# Binding an exposed strand on the HKU1 macro domain

A strand at a protein's surface offers backbone hydrogen bonds, but water competes for them, and a binder must also accommodate the oily and charged side chains nearby. That is the problem at this site on the macro domain of human coronavirus HKU1 replicase polyprotein 1ab, where helices flank a strand.

The target sequence is: ELAQLYGLCITPNVCFVKGDIINVARLVKADVIVNPANGHMLHGGGVAKAIAVAAGKKFSKETAAMVKSKGVCQVGDCYVSTGGKLCKTILNIVGPDARQDGRQSYVLLARAYKHLNNYDCCLSTLISAGIFSVPADVSLTYLLGVVDKQVILVSNNKEDFDIIQKCQITSV

The starting nanobody is: QLQLVESGGGLVQAGGSMRLSCAASGTTSIIVMGWHRQAPGKQRELVARIANGITYYDDSVKGRFTISRDNTKNTVYLQMNSLKVEDTAVYYCAALARIPGYPPNFLELYWGQGTQVTVSS

In silico complex, binder last:
Amino acid sequence: ELAQLYGLCITPNVCFVKGDIINVARLVKADVIVNPANGHMLHGGGVAKAIAVAAGKKFSKETAAMVKSKGVCQVGDCYVSTGGKLCKTILNIVGPDARQDGRQSYVLLARAYKHLNNYDCCLSTLISAGIFSVPADVSLTYLLGVVDKQVILVSNNKEDFDIIQKCQITSV
Amino acid sequence: QLQLVESGGGLVQAGGSMRLSCAASGTTSIIVMGWHRQAPGKQRELVARIANGITYYDDSVKGRFTISRDNTKNTVYLQMNSLKVEDTAVYYCAALARIPGYPPNFLELYWGQGTQVTVSS
């Protein structure tokens, strides 16, 4: 559905967008958005805060209730919620923190990205690349290797976008 | 580099009409065009957008606003009818377009400078 709206080809399965994730999501009317959440679903900073503000209080209450009922979301896992005012569905995925998870970060990152394969098209940022300190090129490598479904990858950071471009030119 | 230039804003009485235009200049392929607005003290919000002839409108403007696009001029229009005081805002044109010199699956969100719309009672 997003591919039809954009006039984008299904191949390649990843479209790279430079821009603010919330404004991009609204402009393209994204159905499924990945929230780079923490295990407690405390959407206090970065992209997670922007998503929570845009999605509204119903989203924040729903994700908090999921923690109360199912416990803390483990690293690499996903709590699927409604998207409130922002979209249909939010995938609240807990990516690894390179400073805490060490060498297991890469296994956990692969596990995190696998959740996107359950949906025809997801709008996402690079999992764990921001405050969780995974290098952008590493996160991109796992996204490209793990996710077989359509992804709209959004970054508002010029350095990350330059890395993405360099990786795409070299690998193909 | 894509540039977006809005025009048509100004002062209008409640119940009146106004047409905004956004001209895109550059050689890049534009996938989605739309209008956002930002009222004082509020976040910028999507008003309407158009992609491949498919339109979307915020519930607050459905039936009153119409978005259209002239592909030959790379221009998008927002016809605003039955204007209300709460429509007062700075209106921004937005476009999602292919980045020159990049592969075709690379896009960027571009913004215009904004045009003020003031609806008086």

Numbering runs sequentially along each chain, without an antibody scheme. All structures and mutation effects here come from computational prediction, not measurement. Each candidate mutates the reference, meaning the best binder so far, and is compared with it.

## CDR1 and CDR3 against the helices

The first candidate carries V32->I in CDR1, where valine rests against target L27. It ranks slightly better and becomes the reference. Isoleucine keeps that contact and also reaches target L5 and V28, so its extra carbon probably fills this hydrophobic patch a little more fully.

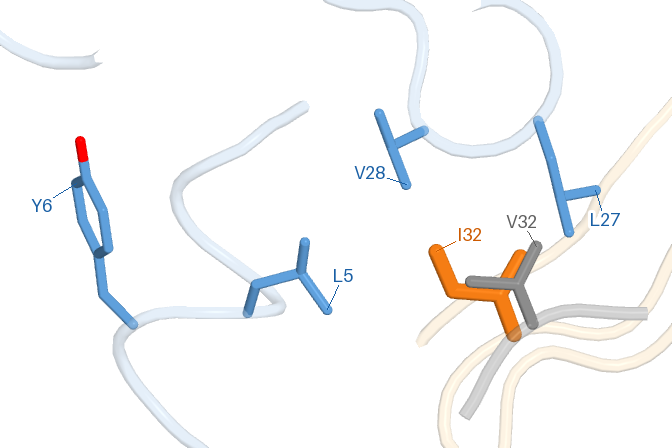
V32->I beside target L5, Y6, L27 and V28, with the old side chain gray, the new one orange and target residues blue. In every panel, a dashed line is a polar contact in that particular model; only those that persist from model to model count as bonds in the text.

Next come S29->I, A51->E, Y102->L and P104->S. Binder S29 and A51 have no lasting partners, while in CDR3, Y102 hydrogen-bonds to target Q165 and P104 touches target I10. The set comes out ahead in the prediction and is carried forward. L102 lies against Q165 without the hydrogen bond, and the other new residues make no consistent contact. The contacts do not explain the gain.

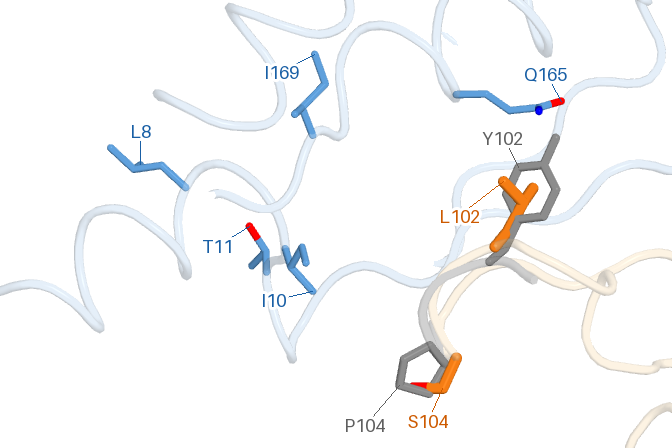
Y102->L and P104->S near target I10, Q165 and I169.

## CDR3 along the strand

L107->V shortens a side chain that touches target C15 and V17, at a position whose backbone pairs with target F16 and K18. The ranking is about level, so the reference stays. Valine loses V17 but keeps C15 and the backbone bonds, suggesting that the pairing matters more than side-chain reach.

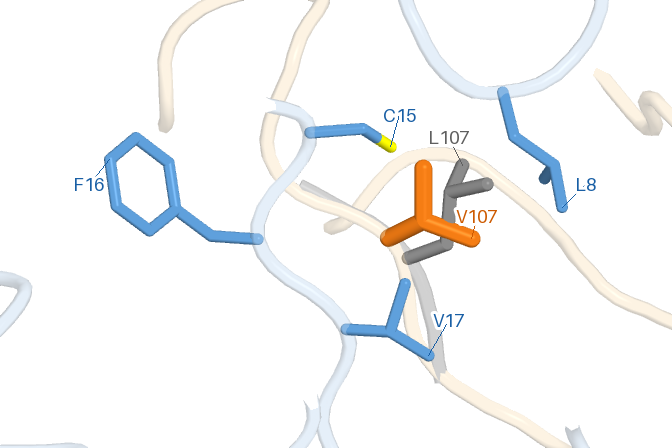
L107->V with target L8, C15, F16 and V17.

Another candidate combines I99->Y, L107->I, E108->Q and L109->F. Binder I99 touches target F161, L107 follows the strand, E108 lies against target K18, and L109 bonds to K18's backbone while touching target N23 and V24. This version is expected to be a weaker binder. Y99 gains a hydrogen bond to K18 and F109 reaches target L27, but binder I107 and N105 lose their bonds to the backbones of target F16 and V14. Looser strand pairing may outweigh the added packing.

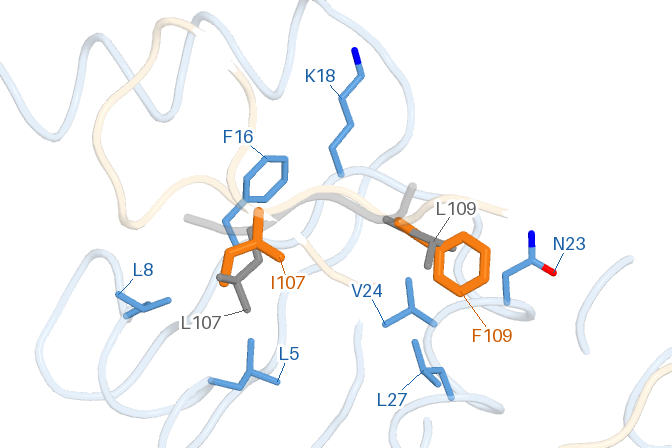
L109->F and L107->I among target F16, K18, N23, V24 and L27.

## The flanks of the strand

T28->S, I29->N, I32->Y and Y56->N arrive together. The first two positions have no regular contact, I32 sits on target L27 and V28, and Y56 in CDR2 leans on target K29. The prediction hardly moves, and the reference is retained. Y32 and N56 keep the same partners, so both positions seem to tolerate a change in size. Elsewhere, binder R49 gains packing on L27, while binder E51 approaches the like-charged target E1.

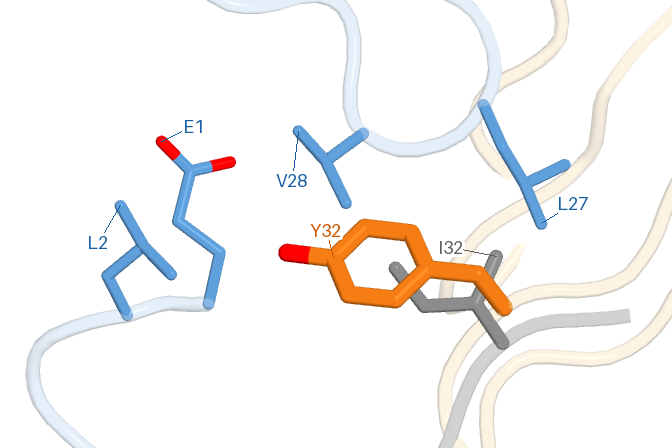
I32->Y with target E1, L2, L27 and V28.

The next set is I31->N, E51->A, Y56->S and F106->V. Binder I31 and E51 lack steady partners, Y56 meets target K29, and F106 nestles among target F16, F161, I164, Q165 and Q168. The candidate comes out behind in the prediction. N31 and A51 both find target L5, but S56 and V106 only graze their neighbours. Removing the ring from between strand and helix is a plausible cost, though it is not tested alone.

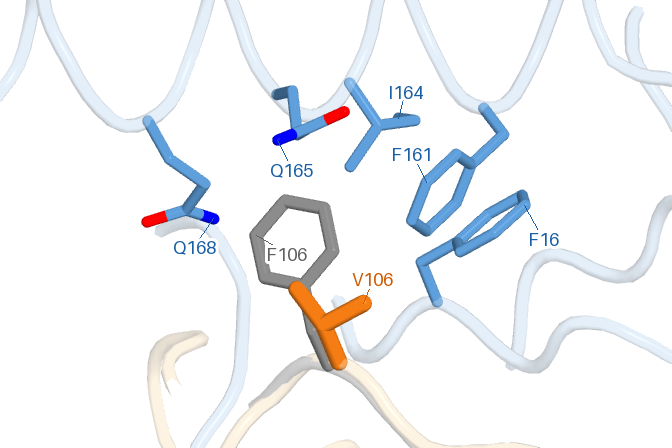
F106->V amid target F16, F161, I164, Q165 and Q168.

I29->E and Y56->D put acids at a CDR1 position with no stable contact and at the position resting on target K29. The pair ranks better and forms the new reference. D56 makes a salt bridge with the lysine, while binder E29 remains unengaged. Charge pairing, which tyrosine, asparagine and serine cannot supply, is the likely reason, although the two mutations' effects cannot be separated.

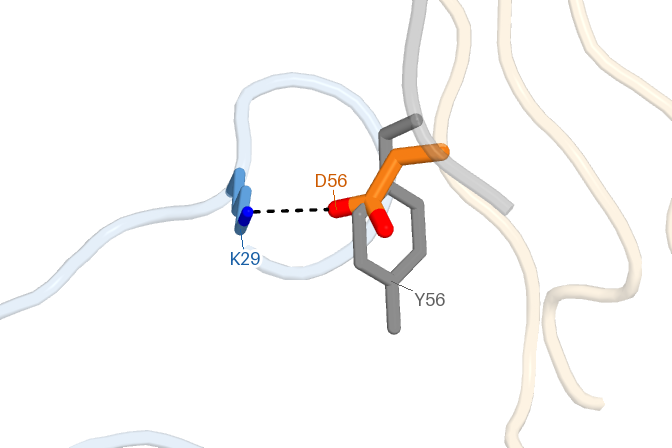
Y56->D next to target K29.

I32->Y returns, now with E51->S, N52->S and R98->P. Binder I32 covers target L27 and V28, E51 brushes target E1, and N52 and R98 have no lasting contacts. This combination ranks worse. Y32 adds hydrogen bonds to the backbones of target Y6 and G7, but binder R49 loses its bond to L27's backbone, and binder L107 leaves target C15. Those losses may matter, and proline may constrain CDR3. Since Y32 also appears in a level result, it cannot simply take the blame.

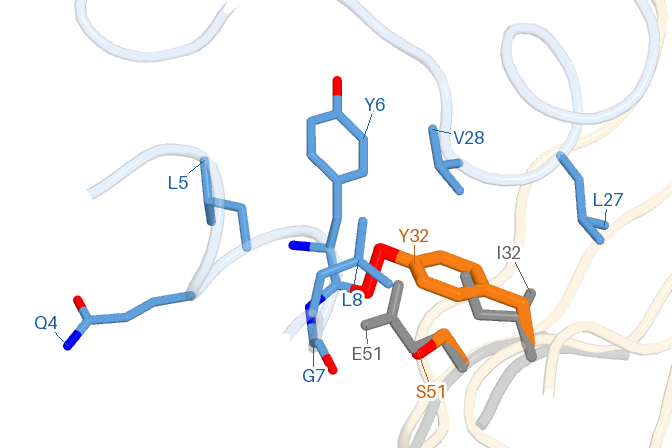
I32->Y and E51->S near target Y6, G7, L8, L27 and V28.

## CDR2 and CDR3 across the site

R49->W, D56->W, I99->L and L109->M span the interface. Binder R49 bonds to target L27's backbone, D56 pairs with target K29, I99 touches target F161, and L109 meets target K18, N23 and V24. The candidate falls far behind in the prediction. It has no reliably placed binding pose, so its contacts cannot be interpreted. Replacing two charged CDR2 residues with bulky rings could be responsible.

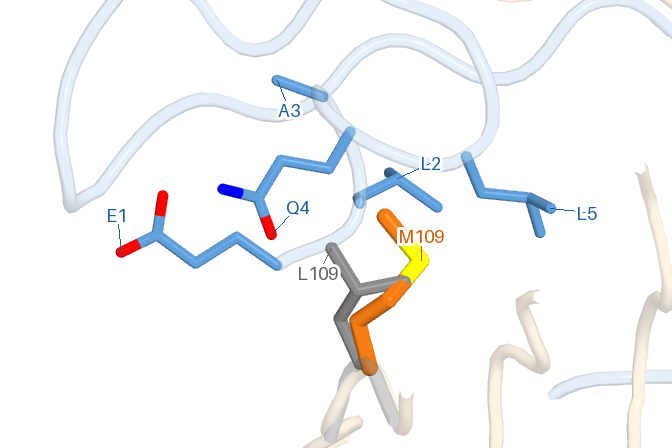
L109->M near target E1 through L5, with the old binder laid onto the new pose.

Another set comprises R49->F, E51->Q, L102->Y and L107->W. The original residues respectively bond to target L27, skim E1, touch Q165 and pair with the target strand. A much weaker binder is expected. Y102 hydrogen-bonds to Q165 and W107 keeps the strand pairing, but the pose shifts and binder D56 loses its packing on target K29. Phenylalanine cannot donate arginine's side-chain hydrogen bond, which may help explain the shift.

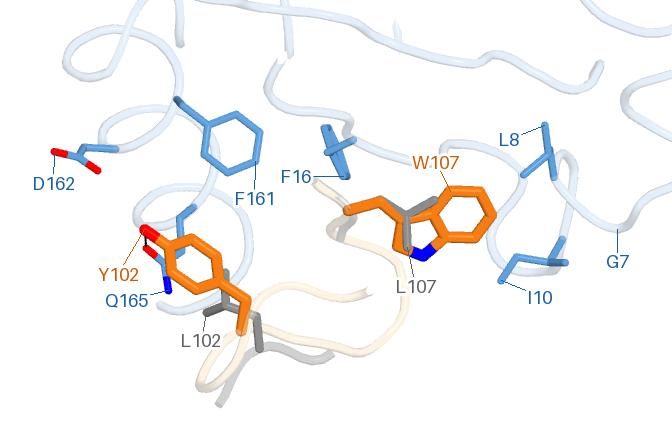
L107->W and L102->Y with target L8, F16, F161 and Q165.

## Side chains beside the strand

E108->D shortens the acid lying against target K18. It ranks about the same and is not kept. Aspartate still touches the lysine and carries the same charge, so either length appears acceptable.

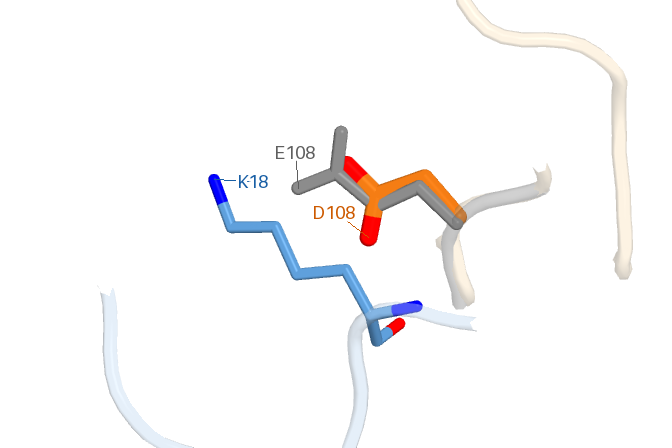
E108->D alongside target K18.

L107->R introduces a charge where leucine touches target C15 and pairs with target F16 and K18. The prediction is essentially a tie, leaving the reference unchanged. Arginine preserves all of these contacts. As with valine, the backbone seems to do the main work.

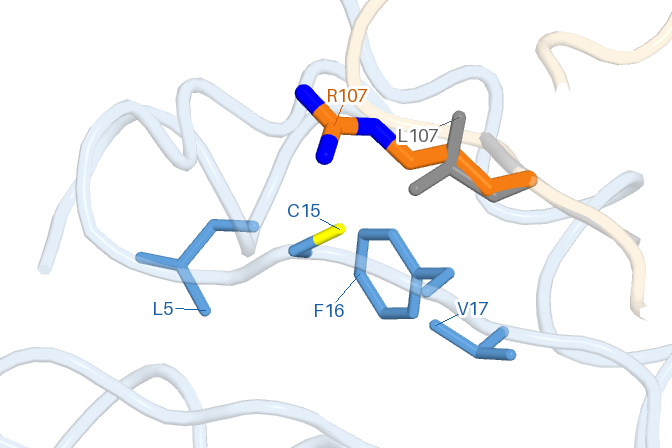
L107->R beside target L5, C15, F16 and V17.

Now consider R49->S, N52->Y, L102->S and N105->L. Binder R49 engages target L27 and K29, N52 has no regular partner, and L102 touches target Q165. Binder N105 contacts target C9 and bonds to the backbones of V14 and F16. The result ranks far worse. Both serines make only glancing contact, the hydrogen bonds to L27 and V14 vanish, and binder F106 loses target F161 and Q168. New contacts near the target's C-terminus apparently cannot compensate.

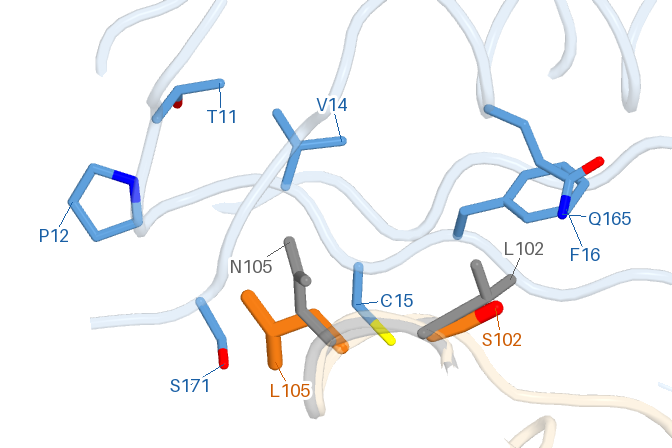
N105->L and L102->S with target V14, C15, F16, Q165 and S171.

E51->H, L102->F, N105->I and F106->L alter the residues that graze target E1, touch Q165, bond to V14 and sit between the target's F16 and helix. This candidate comes out far behind in the prediction. H51 gains a bond to target Y6's backbone and F102 reaches target F161, but I105 lacks the V14 bond and L106 retains only F16. The losses at these adjacent CDR3 positions are the likeliest cause, though neither is isolated.

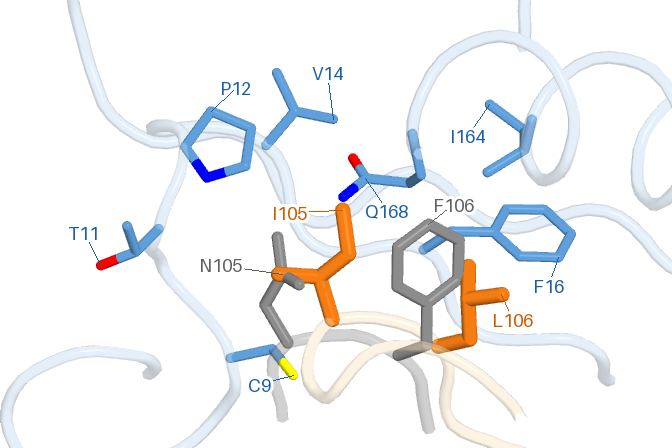
N105->I and F106->L among target C9, P12, V14, F16, I164 and Q168.

## The whole interface

The best design is the reference established by I29->E and Y56->D. It ranks far better than the start, from which it differs by S29->E, V32->I, A51->E, Y56->D, Y102->L and P104->S, and its interface is predicted with confidence.

Its sequence is: QLQLVESGGGLVQAGGSMRLSCAASGTTEIIIMGWHRQAPGKQRELVARIENGITDYDDSVKGRFTISRDNTKNTVYLQMNSLKVEDTAVYYCAALARIPGLPSNFLELYWGQGTQVTVSS

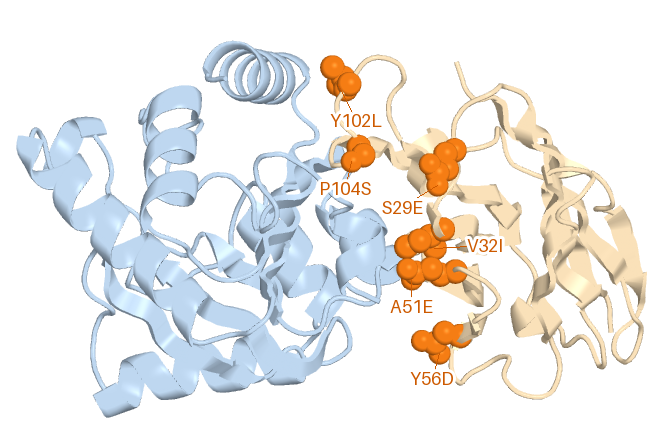
The final complex, with the target pale blue, the binder pale orange and side chains that differ from the start as orange spheres.

The predictions favor a CDR3 whose backbone at positions 105, 107 and 109 pairs with target F16 and K18. Along it, they appear to prefer asparagine at 105, bonding to target V14, and a large hydrophobic ring at 106, between strand and helix. Binder position 107 accepts leucine, valine or arginine, and 108 accepts either acid.

Around target L27 to K29, the favored binder has isoleucine at 32, a hydrogen-bonding arginine at 49 and an acid at 56. The evidence for positions 49, 56, 105 and 106 comes only from combined mutations, but every candidate replacing R49, N105 or F106 ranks lower. On these predictions, the trade to avoid is giving up their hydrogen bonds and packing for extra contacts at the rim.